The target is CinA C-terminal domain-containing protein.

Target sequence: MTSELETQSSETGQILRTAGLTIACAESCTGGLLTSTLTDVSGSSSYVMGSVVSYSNDVKARILHVPVETLSVYGAVSEQTARAMAEGVRALMQTDLGVGITGIAGPDGGSAEKPVGLVYIAVSNQAKTVVQKNYFHGTRLENKQSAVDKALAMIRDMLRSSL

Starting nanobody, numbered sequentially along the chain: QVQLVESGGGLVQAGGSLRLSCAASGSISSKSLLGWYRQAPGKQRELVATIITRILIAYADSVKGRFTISRDNAKNTVYLQMNSLKPEDTAVYYCRHDVGTEASFIEYWGQGTQVTVSS

Computed backbone of the complex, before any changes:
Amino acid sequence: MTSELETQSSETGQILRTAGLTIACAESCTGGLLTSTLTDVSGSSSYVMGSVVSYSNDVKARILHVPVETLSVYGAVSEQTARAMAEGVRALMQTDLGVGITGIAGPDGGSAEKPVGLVYIAVSNQAKTVVQKNYFHGTRLENKQSAVDKALAMIRDMLRSSL
Amino acid sequence: QVQLVESGGGLVQAGGSLRLSCAASGSISSKSLLGWYRQAPGKQRELVATIITRILIAYADSVKGRFTISRDNAKNTVYLQMNSLKPEDTAVYYCRHDVGTEASFIEYWGQGTQVTVSS
């Protein structure tokens, strides 16, 4: 974990702990890096309940309950799938917040319509789900780290806006 | 490198049946997302049926109860059994294969097979 991610995770964890809220993650292209970054903070077991690394469509559908139609019509890398992943993991783990990350970290994969570096990040609470479409331009590892940094910022934004 | 070839289309009278097949030229994961889409003249391509596993299947509302999707992983083939066909089912039917991982997002389409349902 980089020094910047350490700081961002600690700040995010402090807000969650102070608010008495819990979080779960559904990760695809980040491979568990968001969850690892959150749990590197001492005491994070008070707010991190668990996560699912849904690296295949089967796991997204079977475990996270992403609709098969959503995966077929919009694809695994889409706003609709990220939303369903966030909502699915929140329901599965019975947490206040759920996070969904799906995208193409590279260097392989992608298409003209969905290029390498495209990552959708969703954050869900009881009231709403917010999804952001991102285009990252780094190496595979840099894109994973950029997605985690963005997810942490989105979590903090949701927490602060839901006073 | 996966090529998808549809077969089984043709002309059929309303109320009849057809079975579409889509054979892959290469190996397909037993857990990949497969599906059938159709496009009628002047309309957008629409989902007909999609399958990941025997229990992870979805159908368009317009075909529920009449169409059945299945897969034979040993033959790398996906099928669409179409019963009680209606003129509204007339379209070019396309097979789709989605590898479905973020590390390797690859989407394959067949060239299509014509289904024409006469009244």
């Amino acid at each position: 974990m980089t020094s910047e991610l350490e700081t961002q995770s600690s700040e995010t964890g402090q807000i969650l702990r102070t608010a008495g809220l819990t979080i779960a993650c559904a990760e695809s292209c980040t491979g568990g890096l968001l969850t690892s970054t959150l749990t590197d903070v001492s005491g994070s077991s008070s707010y991190v309940m668990g996560s699912v690394v849904s690296y295949s469509n089967d796991v997204k559908a079977r475990i996270l309950h992403v609709p098969v139609e959503t995966l077929s019509v919009y694809g695994a890398v889409s706003e609709q799938t990220a939303r369903a992943m966030a909502e699915g993991v929140r329901a599965l783990m019975q947490t206040d917040l759920g996070v969904g990350i799906t995208g193409i970290a590279g260097p392989d994969g992608g298409s003209a319509e969905k290029p390498v570096g495209l990552v959708y990040i969703a954050v869900s609470n009881q009231a709403k789900t917010v999804v952001q479409k991102n285009y990252f331009h780094g190496t595979r590892l840099e894109n994973k780290q950029s997605a985690v940094d963005k997810a942490l910022a989105m979590i903090r934004d949701m927490l602060r806006s839901s006073l | 490198q996966v090529q998808l070839v549809e077969s089984g289309g043709g002309l059929v009278q309303a109320g009849g049946s057809l079975r579409l097949s889509c054979a892959a030229s290469g190996s397909i994961s037993s857990k990949s997302l497969l599906g059938w889409y159709r496009q009628a003249p002047g309309k957008q391509r629409e989902l007909v049926a999609t399958i990941i596993t025997r229990i992870l299947i979805a159908y368009a509302d317009s075909v529920k109860g009449r169409f059945t999707i299945s897969r034979d992983n040993a033959k790398n083939t996906v099928y669409l059994q179409m019963n009680s066909l209606k003129p509204e089912d007339t379209a070019v039917y396309y097979c789709r294969h989605d590898v479905g991982t973020e590390a390797s997002f690859i989407e394959y389409w067949g060239q299509g097979t014509q289904v024409t349902v006469s009244s």

All structures and outcomes here come from computer prediction, and none has been measured in an experiment.

## Round 1

D98S + E102V, compared with the starting design as the reference, is predicted to reduce affinity sharply. In the binder's CDR3, D98 only grazes target N57 and L71, and serine keeps no steady contact. E102 lies against the target loop at S28 and C29, whereas valine shifts to C29 and Y55. Removing both carboxylates may cost polar interactions, but the small contact changes do not explain so large a drop.

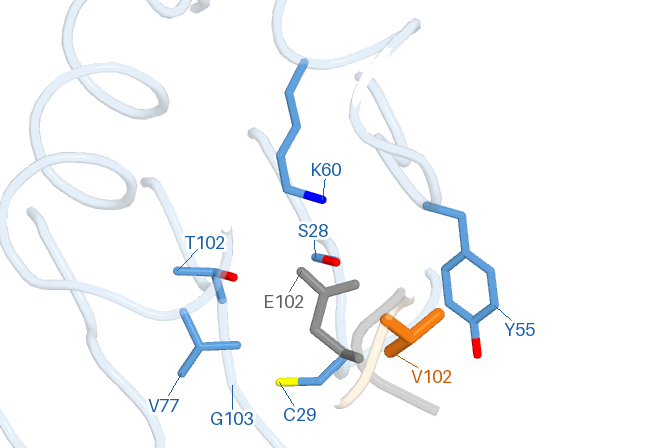
E102V near target S28, C29 and Y55, with the old side chain gray, the new one orange and target residues blue. In every panel, a dashed line is a polar contact in that particular model; the description keeps to bonds found in a majority of the models.

## Round 2

L56F + A58G in the binder's CDR2 is expected to lower affinity greatly. L56 rests on the helical target residues A61 and V68, while phenylalanine trades V68 for R62. Glycine lacks the methyl group that A58 sets against target E69, and binder Y37 loses a hydrogen bond to target S72. The rigid ring may fit here less well than leucine, though the substitutions are not separated.

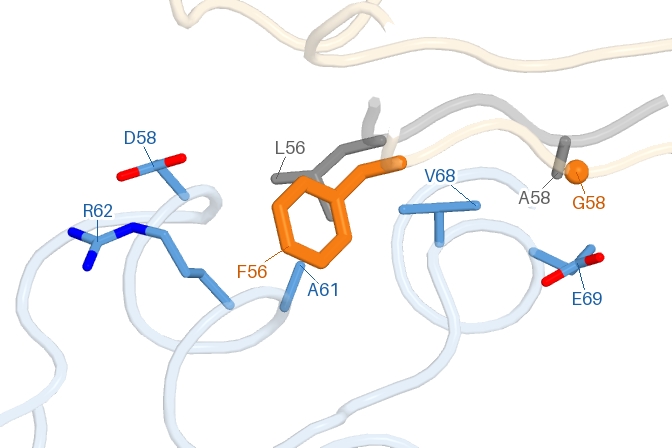
L56F + A58G beside target A61, R62, V68 and E69.

## Round 3

The predicted binding call for T50R + E102K is a large loss. In the reference, CDR2 residue T50 sits against target V68 and S72 and hydrogen-bonds to S72. The variant cannot be placed reliably on the target. Arginine may be too long for the threonine site, and lysine reverses the charge near target K60, so either could contribute.

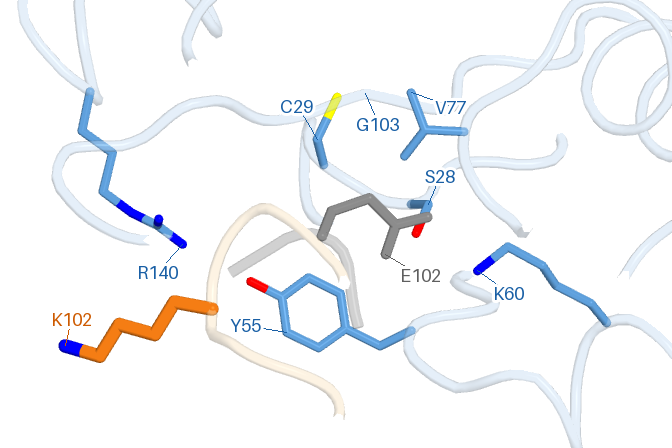
E102K laid onto the earlier design's pose, near target S28, C29 and K60.

## Round 4

With L56I + E102M in place, the binder appears to fall far short of the reference in predicted affinity. Its position on the target is uncertain, so new contacts cannot be read. Isoleucine branches closer to the backbone than leucine, which could disturb the fit against target A61 and V68. Methionine removes the charge beside the target's S28 loop.

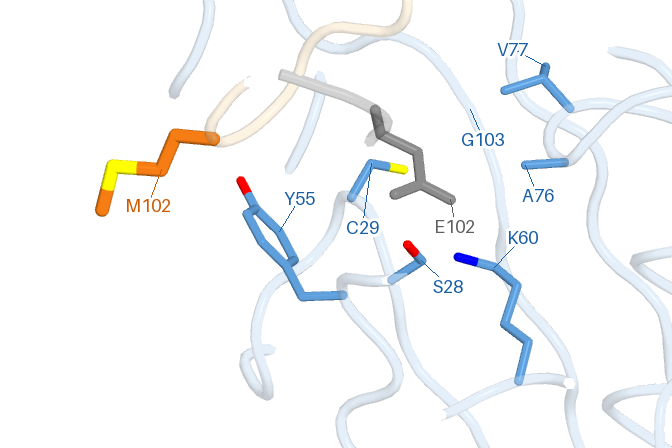
E102M laid onto the earlier design's pose, near target S28, C29 and Y55.

## Round 5

The L33S + R96L variant loses much of its predicted affinity. In the reference, CDR1 residue L33 covers target L71 and S72, and CDR3 residue R96 hydrogen-bonds to the S72 backbone. No dependable complex emerges for the variant. Serine offers little nonpolar surface and the leucine side chain cannot donate a hydrogen bond, so both plausibly weaken the hold on this helix.

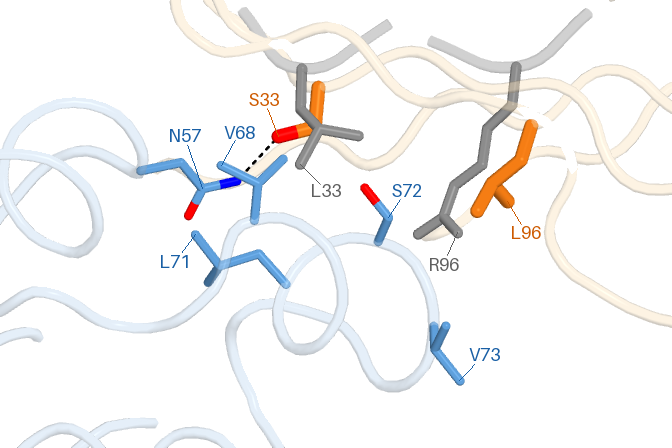
L33S + R96L beside target L71 and S72.

## Round 6

Predicted binding with E102Y + F105Y holds at about the reference level. Y102 gives up glutamate's contacts with target S28 and C29. Y105, also in CDR3, keeps phenylalanine's contacts with target I104 and K114, adds V77 and forms a backbone hydrogen bond with G110. Binder L33, Y37 and L47 each lose a contact with target S72 or E69. Gains and losses may cancel, and neither substitution is carried forward.

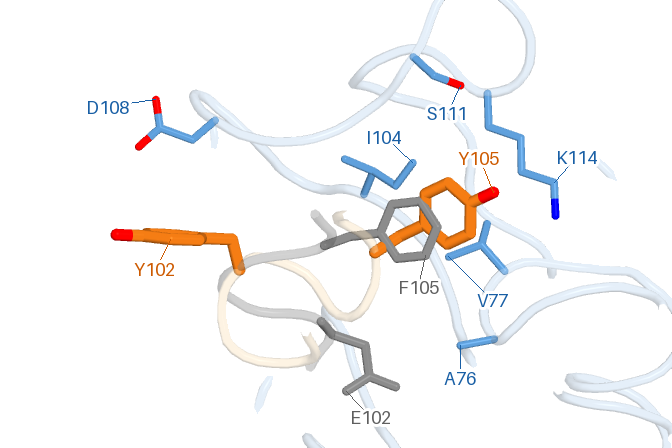
E102Y + F105Y, with the old binder laid onto the new pose, near target V77, I104 and K114.

## Round 7

I52V + R96Y, compared with the reference, is predicted to reduce affinity steeply. CDR2 residue I52 normally spans target N57, D58 and V68, and the variant has no trustworthy placement. The shorter valine may leave a gap, while tyrosine may be unable to reproduce arginine's bond to the target S72 backbone.

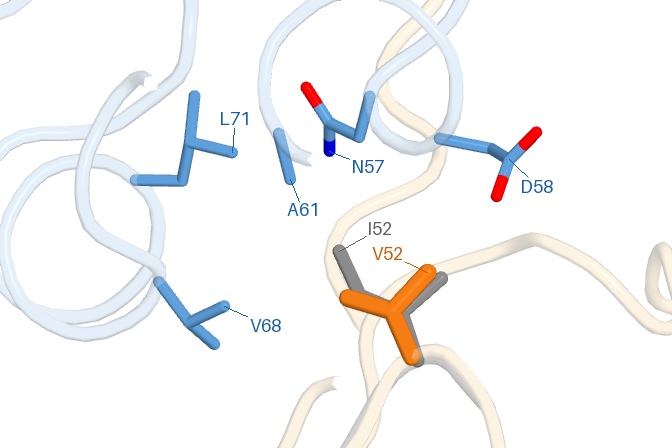
I52V beside target N57, D58 and V68.

## Round 8

L56W + A103M in the binder is expected to lower affinity by a wide margin. Both enlarge a side chain: L56 lies on target A61 and V68, and CDR3 residue A103 just brushes target D108, G109 and R140. The modelled complex is too uncertain to interpret. Tryptophan may crowd the helical surface, and methionine seems a poor match for charged neighbours.

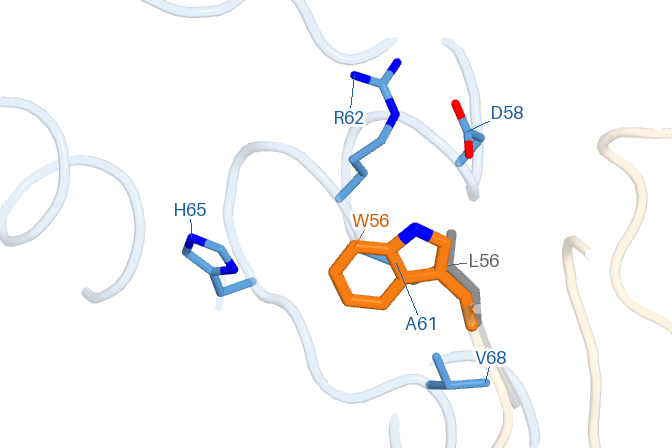
L56W beside target A61, R62 and V68.

## Round 9

The predicted binding call for A58G + A103D is a gain, and this variant becomes the reference. G58 gives up alanine's packing on target E69, D103 only skims target G109, and binder L56 leaves target V68. These contacts do not explain the improvement. Aspartate may benefit from the positive charge of target R140, which A103 lay near, but neither substitution is tested alone.

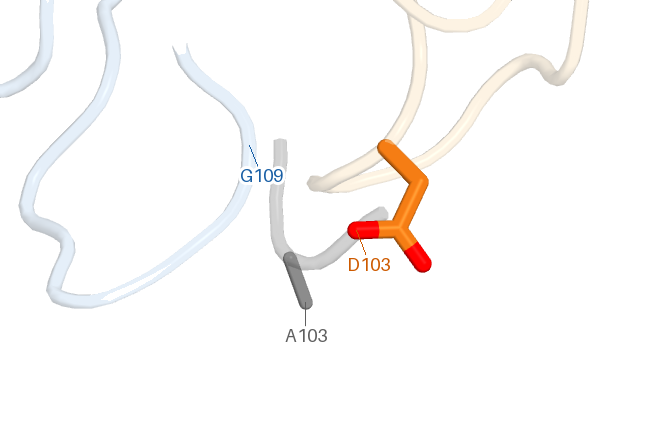
A103D near target G109, with the old binder laid onto the new pose.

## Round 10

With T50F + I52Y in place, the binder is predicted to underperform the reference badly. T50 and I52 flank target V68, with T50 also touching S72 and I52 reaching N57 and D58. The variant yields no reliable binding geometry. Aromatic rings probably need more room than these compact, branched side chains occupy.

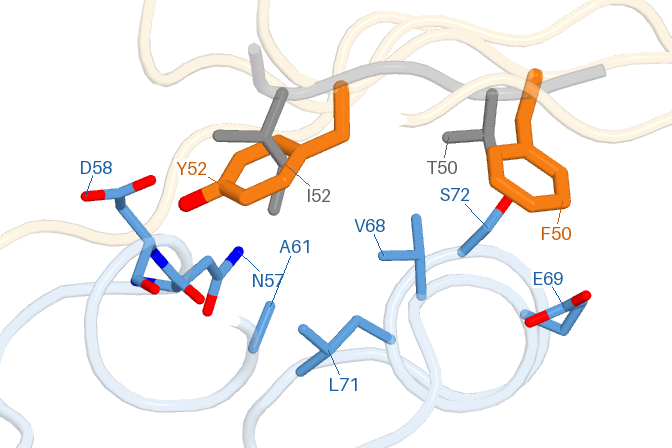
T50F + I52Y beside target N57, D58, V68 and S72.

## Round 11

The L56F + R96S variant suffers a large loss of predicted affinity. L56 now lies against target D58, A61 and R62, and phenylalanine keeps only A61 and R62. Serine appears too short to replace the hydrogen bond from R96 to the target S72 backbone and makes no lasting contact. Both losses are plausible causes.

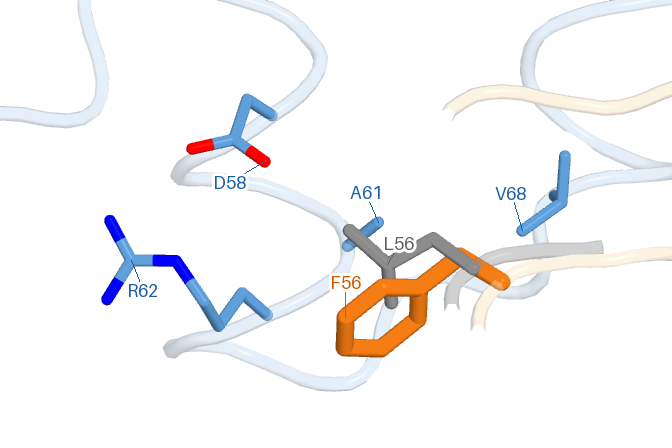
L56F beside target D58, A61 and R62.

## Round 12

Predicted binding with G58P + G100D worsens greatly. In the reference, G58 lightly touches target V68 and E69, and CDR3 residue G100 grazes target N57. The variant's placement is unresolved. Proline restricts the backbone and removes its amide hydrogen, which could distort the end of CDR2, while aspartate may bring an unwelcome charge toward target N57 and the adjacent D58.

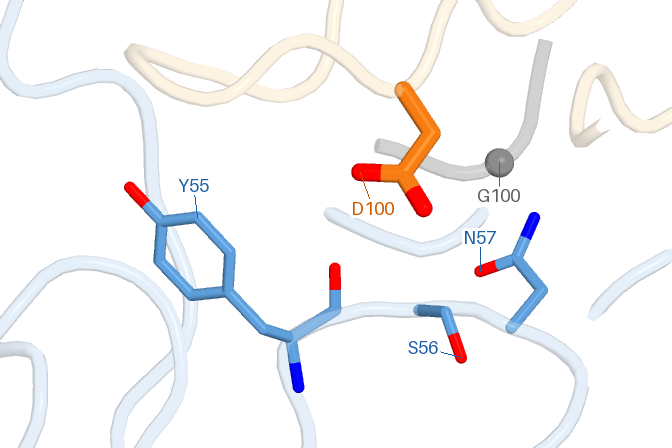
G100D near target Y55, S56 and N57.

## Round 13

L33F + D103T, compared with the reference, is predicted to reduce affinity severely. F33 retains leucine's contacts with target L71 and S72 and extends to N57 and V68. However, binder I52 loses target N57 and binder K31 no longer rests on target D58, so the ring may displace its neighbours. T103 makes a backbone hydrogen bond with target G110, but lacks the charge of D103, which sat by G109.

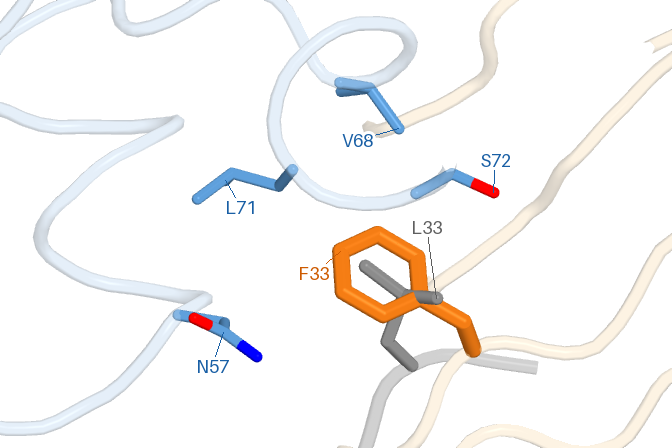
L33F beside target N57, V68, L71 and S72.

## Round 14

I55E + G100S in the binder is expected to raise affinity, and the variant becomes the reference, keeping A58G + A103D. CDR2 position 55 has no steady target contact as either isoleucine or glutamate, and S100 drops glycine's slight touch on target N57. Direct contacts do not account for the gain. Serine might steady CDR3, or glutamate might suit an exposed position better.

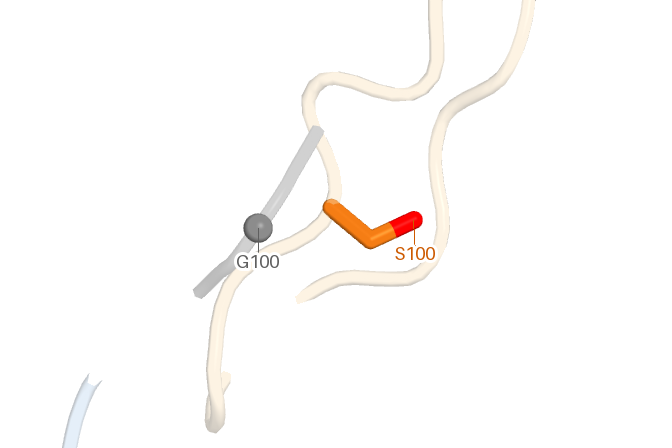
G100S, with the old binder laid onto the new pose and no target residue close enough to draw.

## Round 15

The predicted binding call for I52Y + R96H is a heavy loss. Y52 keeps target N57 and D58 and hydrogen-bonds to the D58 backbone, but gives up isoleucine's nonpolar contact with V68. H96 scarcely reaches target S72, whose backbone R96 bonds to. Binder K31 also loses its salt bridge with target D58. The new hydrogen bond seems a poor exchange for these interactions.

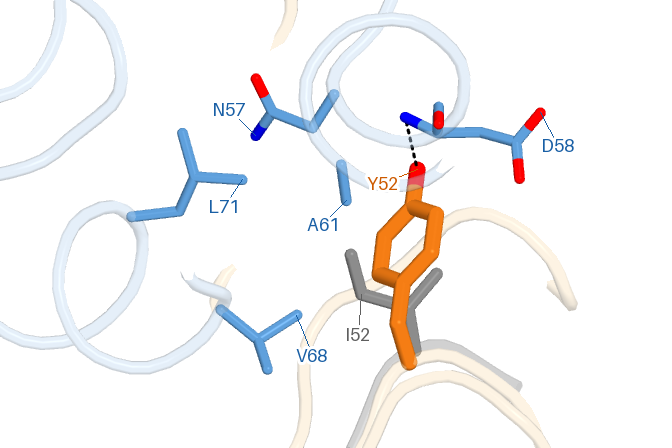
I52Y beside target N57, D58 and V68.

## Round 16

With G58H + E102W in place, the binder appears to trail the reference by far in predicted affinity. H58 presses on target V68 and E69, which glycine only brushes. In the reference, E102 touches target Y55, hydrogen-bonds to S28 and forms a salt bridge with K60. Tryptophan spreads over target S28, C29, G31 and Y55 with backbone hydrogen bonds, but forfeits the salt bridge. Binder L33 and Y37 lose contacts with target S72, and binder L47 with target E69, suggesting that the added bulk shifts the binder on that helix.

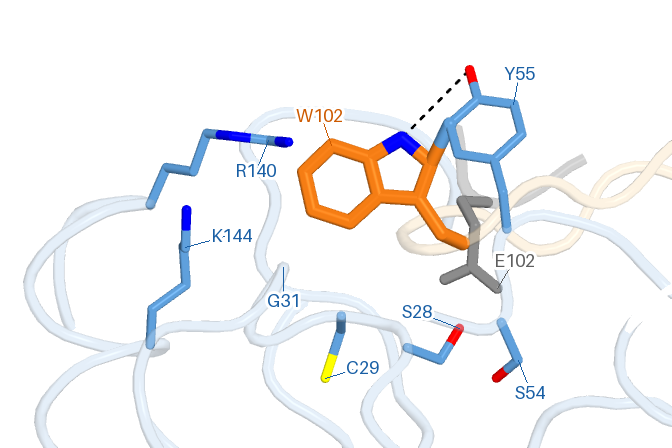
E102W beside target S28, C29, G31 and Y55.

## The final design

The best design is the round 14 variant, carrying I55E + A58G + G100S + A103D. It is predicted to bind far better than the start, and its interface is modelled with confidence. In that model, D103 forms a salt bridge with target R140 and a backbone hydrogen bond with target G109.

Final sequence: QVQLVESGGGLVQAGGSLRLSCAASGSISSKSLLGWYRQAPGKQRELVATIITRELIGYADSVKGRFTISRDNAKNTVYLQMNSLKPEDTAVYYCRHDVSTEDSFIEYWGQGTQVTVSS

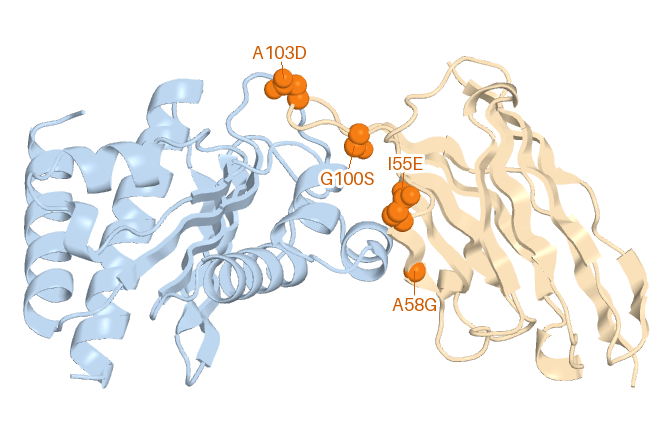
The final complex, with the target pale blue, the binder pale orange and the side chains that differ from the start as orange spheres.

## What the target wants

The predictions favor a close fit around the target helix carrying V68, E69, L71 and S72. On the binder, that means medium-sized aliphatic side chains at L33, I52 and L56, a compact T50, framework L47 against the helix, and hydrogen bonds from Y37 and R96 to target S72. Every variant that replaces R96 is predicted to be much worse.

Around this core, the models favor complementary charges: binder K31 with target D58, binder E102 with target K60, and binder D103 with target R140. E102 is not indispensable, since E102Y + F105Y holds level. Glycine at binder position 58, glutamate at 55 and serine at 100 belong to the favored design despite little or no target contact.

The predictions argue against aromatic rings at binder positions 33, 50, 52 and 56, proline or histidine at 58, and extra contacts gained at the expense of those around target S72 and D58. Because all substitutions come in pairs, these preferences are inferences from recurring patterns and modelled contacts.